The binder covers a surface of protein Syd from Oceanospirillales made up of helices, neighbouring strands and loops, where nonpolar side chains lie among charged and polar ones.

Target sequence: MPNHQAVKDALNDFHEKFRRCYEIKHQSLPVIEHDSDWPSPCEQQEVADLAEVSWQPVVCEPRLDFDNIESALELELHPDIKAYYGSFYSANLPARTGEGELELLFAWSSKDFERLQENLLGHIWMKRKLRQPVTLFFAVTDMEDINLTLNNETGEIWAEKVGKKPHRKVASNMAEFLNTLEPVV

The starting design, an 89-residue helical minibinder: IAEQYKGLKSDETFELKLMTGIKAYADELVREAGGDKALESRLLNQIVDEAKDLISILRGLLGDSSLAKALEEYAAEIQVKADEAEAAA

The predicted pose of the binder on its target:
Amino acid sequence: MPNHQAVKDALNDFHEKFRRCYEIKHQSLPVIEHDSDWPSPCEQQEVADLAEVSWQPVVCEPRLDFDNIESALELELHPDIKAYYGSFYSANLPARTGEGELELLFAWSSKDFERLQENLLGHIWMKRKLRQPVTLFFAVTDMEDINLTLNNETGEIWAEKVGKKPHRKVASNMAEFLNTLEPVV
Amino acid sequence: IAEQYKGLKSDETFELKLMTGIKAYADELVREAGGDKALESRLLNQIVDEAKDLISILRGLLGDSSLAKALEEYAAEIQVKADEAEAAA
Repeated sequence: MPNHQAVKDALNDFHEKFRRCYEIKHQSLPVIEHDSDWPSPCEQQEVADLAEVSWQPVVCEPRLDFDNIESALELELHPDIKAYYGSFYSANLPARTGEGELELLFAWSSKDFERLQENLLGHIWMKRKLRQPVTLFFAVTDMEDINLTLNNETGEIWAEKVGKKPHRKVASNMAEFLNTLEPVV
Repeated sequence: IAEQYKGLKSDETFELKLMTGIKAYADELVREAGGDKALESRLLNQIVDEAKDLISILRGLLGDSSLAKALEEYAAEIQVKADEAEAAA
């Protein structure tokens, strides 16, 4: 990797661009509907259930780790996906490329990070049973059955239908991919 | 955006997609059995065993797990089908 912090920097840049574009369009900080079952350090006020709350990303220092799932799977996860999911708590972020719209996925809170790990574990398990390349999802697209994934061996970004092999390379690495994105606000 | 996702939505989306993929895989194995009920029963029992292994890993690592619960329900359905195929063999 030519830049050890390239993924975190690309995410930080996208978060700032999202916030700026959101403020221009909506004349407010980004808001989300509060779910009292899913509180987050990203939320800026205490509000009633179902009320709007302002939110912002929260830097995780130290970075969240994947040691327990790496041990359980006897597999090292690619450093780019660990930087992607481990650097911030955040709401999911809608984005677009020249090819279409997508939603970047993030852990909303520590409770949500546990559920993310559950889903990654299940996904990797399925890929191994199918004897397919181990991939790591991080985004959904505007086509319901297609996700964006990182190839765990190469760090390449691919489009992938659930249960199928990746079918189209999208970018050479995560930071390159993230740098192509425009926010959807 | 009224439909802006939270982490909870991403979790629900991937669990649903993962379960859909596992079910499609199981259906393909049944089609590959091609009406051979003994083979169908063996393949379905293999799926049940694999699901139980994953359930054990999830619960050992993460404790209470919604994916593990979904897999248990699915494994029970597949067990019924495996038993029906064995009886028909």

Every structure and outcome here is a computed view of the interface, with nothing measured at the bench. Each design is compared with the parent, the best design up to that point, and edits always refer to the binder.

Problem: Does the L54→Y design show higher predicted affinity than the parent?

Solution: No, lower. L54, on the binder's second helix, rests against target W125. With tyrosine there, no reliable binding arrangement emerges. The larger, more polar ring may fit poorly beside the tryptophan, and leucine stays.

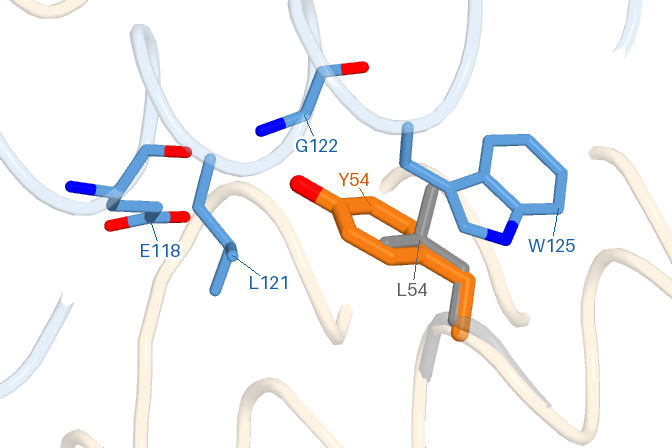
L54→Y beside target L121, G122 and W125, with the old side chain gray, the new one orange and target residues blue. The close-ups each come from a single predicted structure, whose polar contacts are dashed; the discussion ignores those that don't recur across predictions.

Problem: Is predicted binding preserved, improved or reduced following L61→V?

Solution: Preserved. Leucine, on the second helix, touches target N68, I69 and A72, while valine keeps N68 and trades the others for L121. Binder D11 also comes near the like-charged target D112. The patch seems to accept either aliphatic side chain, and the parent stands.

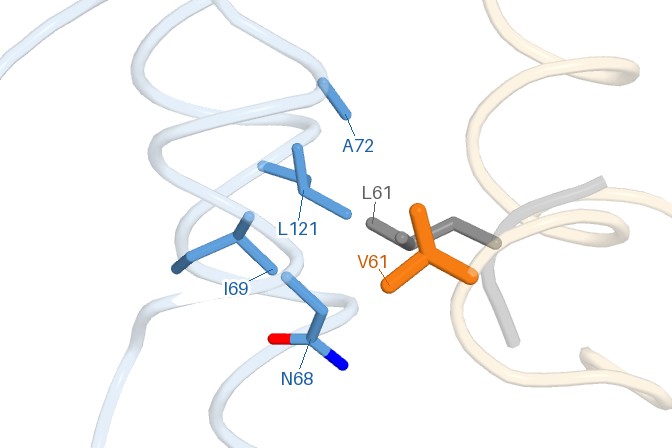
L61→V with target N68, I69, A72 and L121.

Problem: Which is expected to bind more tightly, the L67→V + A68→L design or the parent?

Solution: The parent. On the binder's third helix, L67 lies against target E118 and hydrogen-bonds to it through the backbone, while A68 only grazes it. The edited binder cannot be placed with confidence. Valine's poor helix propensity or leucine's bulk could be responsible, but this pair does not separate them.

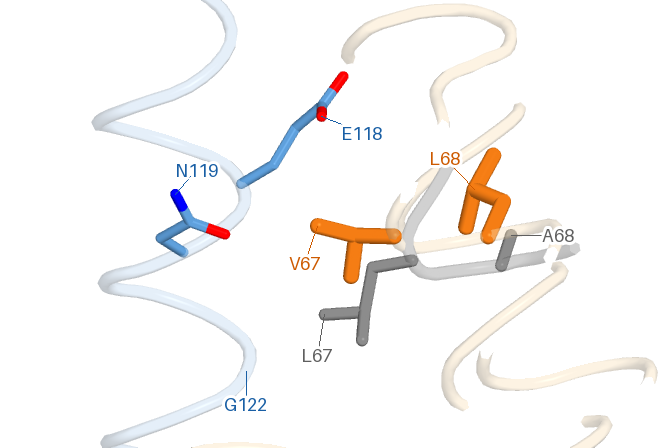
L67→V + A68→L with target E118, N119 and G122.

Problem: Is the Q4→E + K17→I design predicted to bind worse?

Solution: No, about equally. The binder's loop residue Q4 brushes target N92 and E103, whereas glutamate finds no lasting partner. On the first helix, K17 hydrogen-bonds to target N147 and leans on V162, while isoleucine meets target F137 instead. The binder shifts, bringing its I1 against target V140 and T141 and its S10 into a hydrogen bond with the backbone of target F106. Gains and losses may cancel, and the pair is set aside.

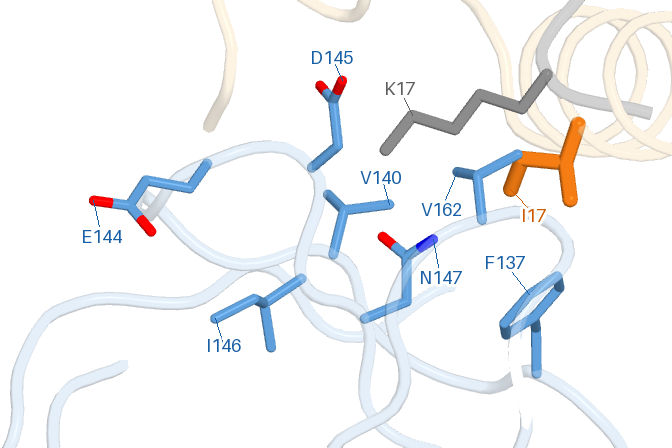
K17→I with target F137, V140, N147 and V162.

Problem: Does K17→I alone enhance predicted affinity over the parent?

Solution: Yes, it does. Isoleucine gives up the hydrogen bond to target N147 but touches both F137 and V162, nonpolar neighbours that plausibly suit it better than they suit lysine. Binder I1 gains target V140 and binder A2 pairs its backbone with target T141, though binder L58 loses target L121. By comparison, Q4→E appears to offset the benefit in the previous design. The K17→I design becomes the parent.

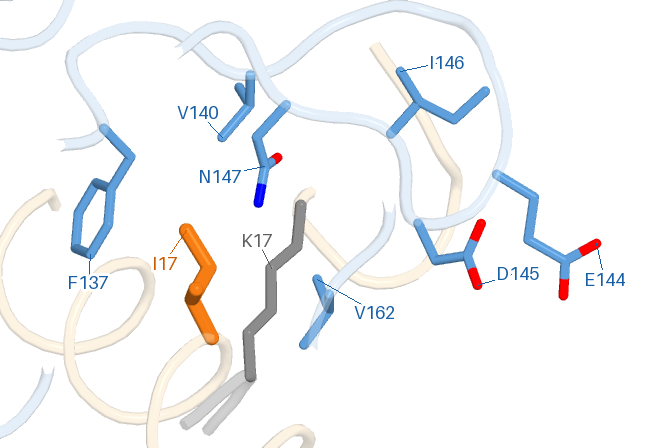
K17→I among target F137, N147 and V162.

Problem: After L54→K, is modelled binding preserved, improved or reduced?

Solution: Greatly reduced. In this parent, leucine sits against target G122 and W125, and lysine leaves the binder without a dependable placement. Burying a charge against that surface is a likely cost, so the edit is dropped.

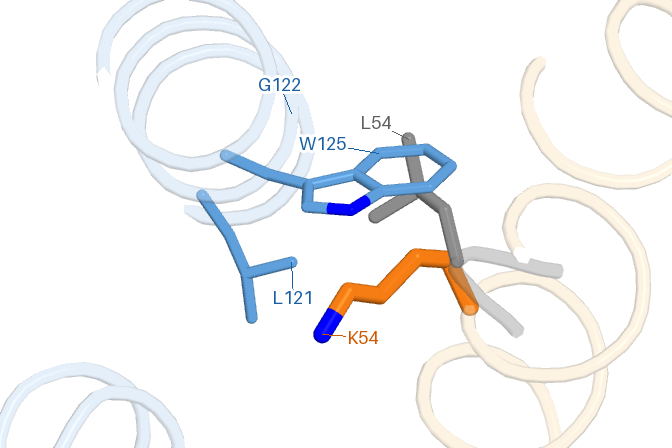
L54→K with target L121, G122 and W125.

Problem: Compare the I17→V design with the parent: which is predicted to bind more tightly?

Solution: Neither; they look equivalent. Valine still reaches target F137 and V162, suggesting that a smaller branched hydrocarbon is enough here. Binder L67 loses its backbone hydrogen bond to target E118 without evident cost. Isoleucine stays.

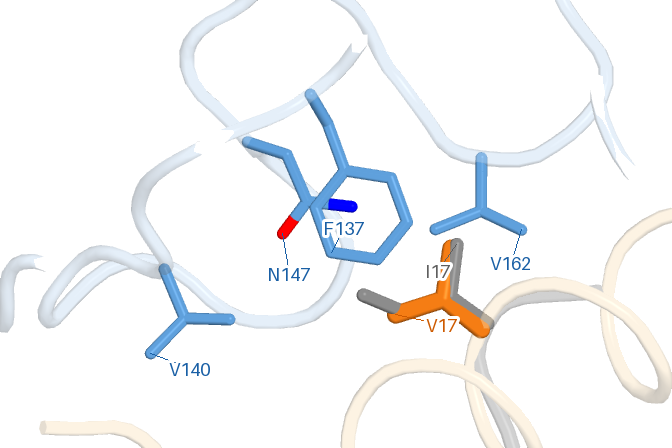
I17→V with target F137 and V162.

Problem: Should we expect the I22→Y design to bind worse?

Solution: No, the prediction is about level. I22, on the first helix, scarcely reaches target M126, while the longer tyrosine settles against it. The contacts do not explain why this brings no gain, and the parent is kept.

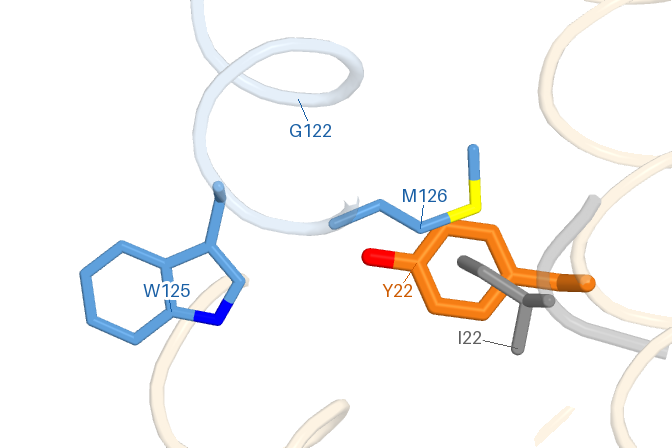
I22→Y with target G122, W125 and M126.

Problem: Does the S10→Y + L54→E design show enhanced computed affinity?

Solution: No, sharply diminished. S10, on the first helix, lightly touches target N92, L105, F106 and D112, and binder L54 covers target G122 and W125. After both edits, no trustworthy complex is obtained. Tyrosine might crowd its neighbours, and glutamate puts a charge where lysine already fares badly, but neither can be singled out. Both are discarded.

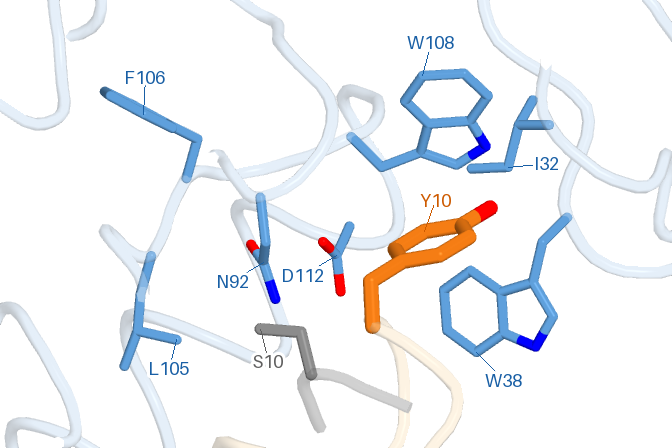
S10→Y with target N92, L105, F106 and D112.

Problem: Is predicted binding preserved, improved or reduced following I47→F + L62→F?

Solution: Greatly improved. Both positions are on the second helix, and residue 47 has no stable target contact before or after. L62 touches only target E118, whereas phenylalanine spreads across I69, E114, Q117 and E118, probably using the carbon portions of the polar side chains. Elsewhere, binder Y25 gains target K129, and binder R31 approaches the like-charged target K164. The contacts point toward F62, although no design isolates it. Both edits are carried forward.

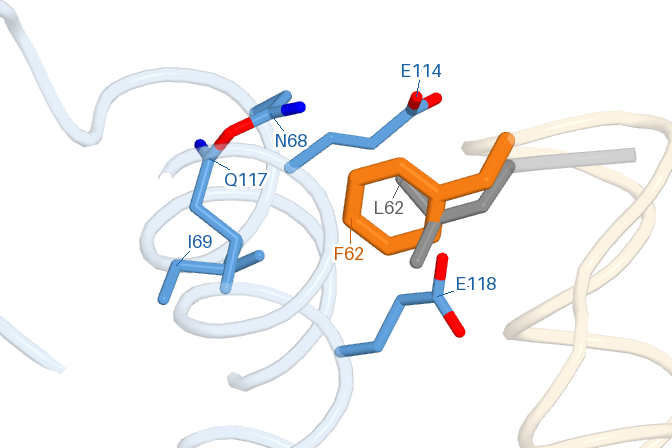
L62→F with target I69, E114, Q117 and E118.

Problem: Which binds more tightly in the prediction, the Y25→L design or the parent?

Solution: They look alike. Tyrosine, on the first helix, lies against target K129 and L130, and leucine keeps both while adding W125. Binder K9 also forms a salt bridge with target D35. Nonpolar bulk seems sufficient here without the ring or hydroxyl, and the parent is unchanged.

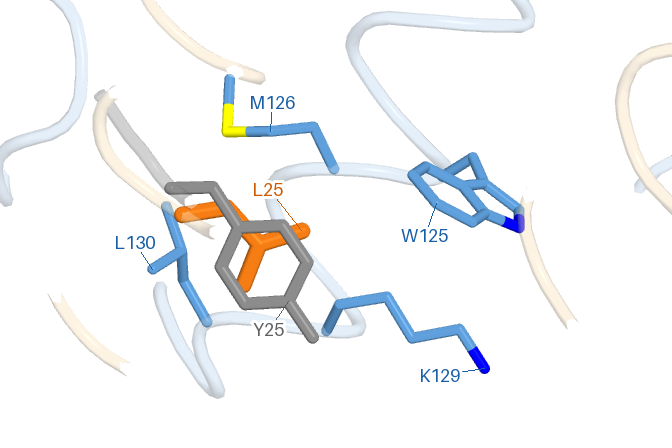
Y25→L with target W125, K129 and L130.

Problem: Is the F47→Y + E50→H design expected to bind worse?

Solution: No, about as well. Binder residue 47 still makes no lasting contact. E50, on the second helix, touches target W125 and forms a salt bridge with K129, while histidine keeps only a packing contact with K129. Binder Y25 also loses that lysine. The salt bridge may contribute little, as is common near solvent. Neither edit is kept.

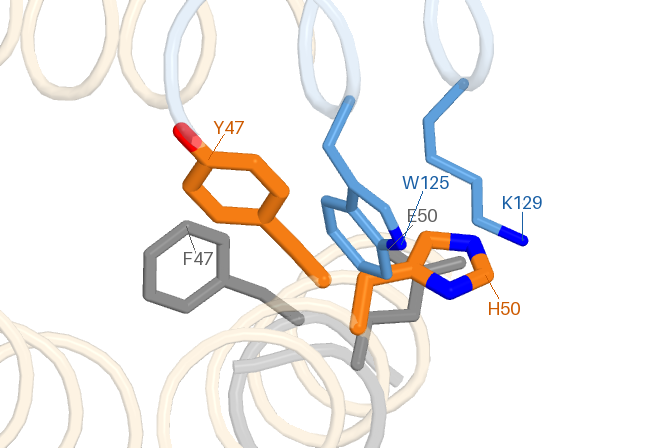
F47→Y + E50→H with target W125 and K129.

Problem: Does R31→Q raise predicted affinity above the parent's?

Solution: No, it is comparable. R31, on the first helix, holds a positive charge near target K164, and neutral glutamine makes no persistent contact. Any repulsion is probably weak between such flexible side chains, so little is relieved. Arginine remains.

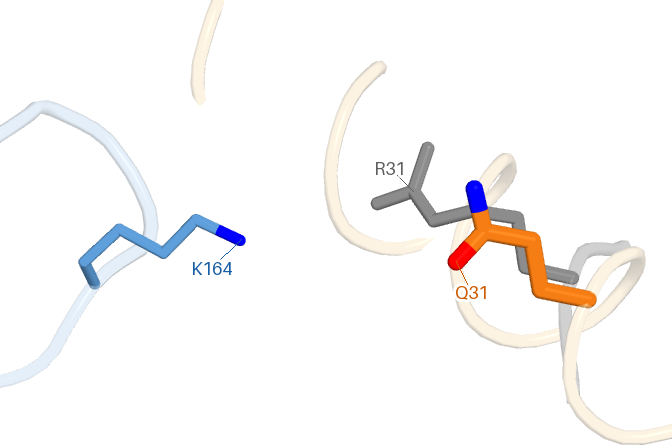
R31→Q with target K164.

Problem: Does L18→A preserve, improve or reduce modelled binding?

Solution: It improves it greatly. Leucine, on the first helix, presses against target N119, G122 and H123, while alanine touches only N119. New polar links join binder Y5 to target N147, binder K9 to target D35 and binder S10 to target D112. Meanwhile, binder S10, L54 and I57 lose contacts with target N92, G122 and L121, respectively. One reading is that leucine is too bulky against this target helix and alanine lets the binder seat better. This design becomes the parent.

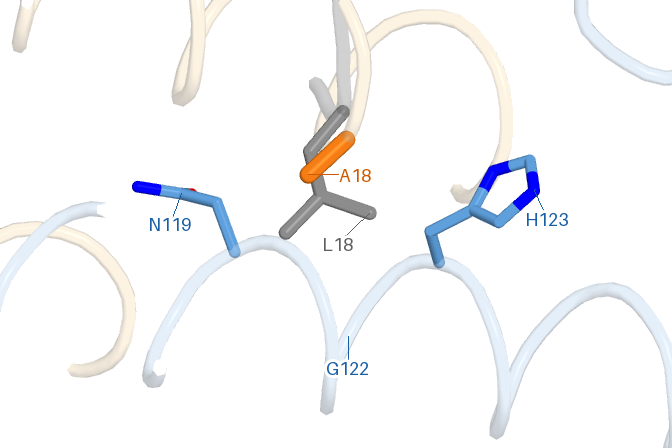
L18→A with target N119, G122 and H123.

Problem: Compare the E15→L design with the parent: which has the tighter predicted binding?

Solution: Neither. Glutamate and leucine both merely skim target N119 from the first helix, which may be why their chemistry matters little. Binder D64 gains a backbone hydrogen bond to target R115, while binder S10 loses its bond to the backbone of target F106. The edit is not adopted.

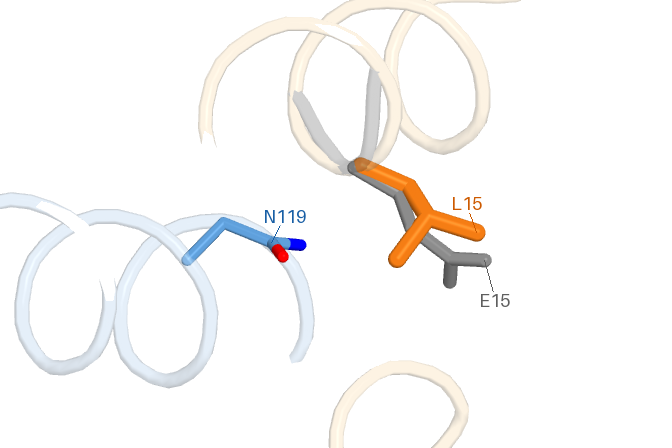
E15→L with target N119.

The best design overall carries K17→I + L18→A + I47→F + L62→F. It is predicted to bind far better than the start, with a confidently modelled interface.

Final sequence: IAEQYKGLKSDETFELIAMTGIKAYADELVREAGGDKALESRLLNQFVDEAKDLISILRGLFGDSSLAKALEEYAAEIQVKADEAEAAA

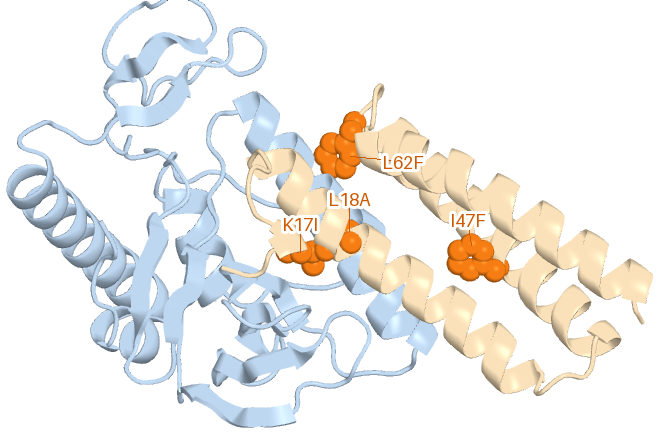
The final complex, with the target pale blue, the binder pale orange and side chains that differ from the start as orange spheres.

What, then, does Syd want from a binder? On the first helix, the predictions favor a branched nonpolar residue at 17, facing target F137, and a small one at 18, facing target N119. Nearby, binder F14, never varied, contacts target L105, R115, L116 and N119. On the second helix, they favor leucine at 54 against target W125 and phenylalanine at 62 against target I69, Q117 and E118, the latter introduced only together with F47. Binder S65, S66 and L67 surround target E118 with hydrogen bonds.

Binder positions 15, 22, 25, 31, 50 and 61 tolerate the alternatives tried. The predictions argue against lysine at 17, leucine's bulk at 18, a charge or tyrosine at 54, and the pairing of valine at 67 with leucine at 68.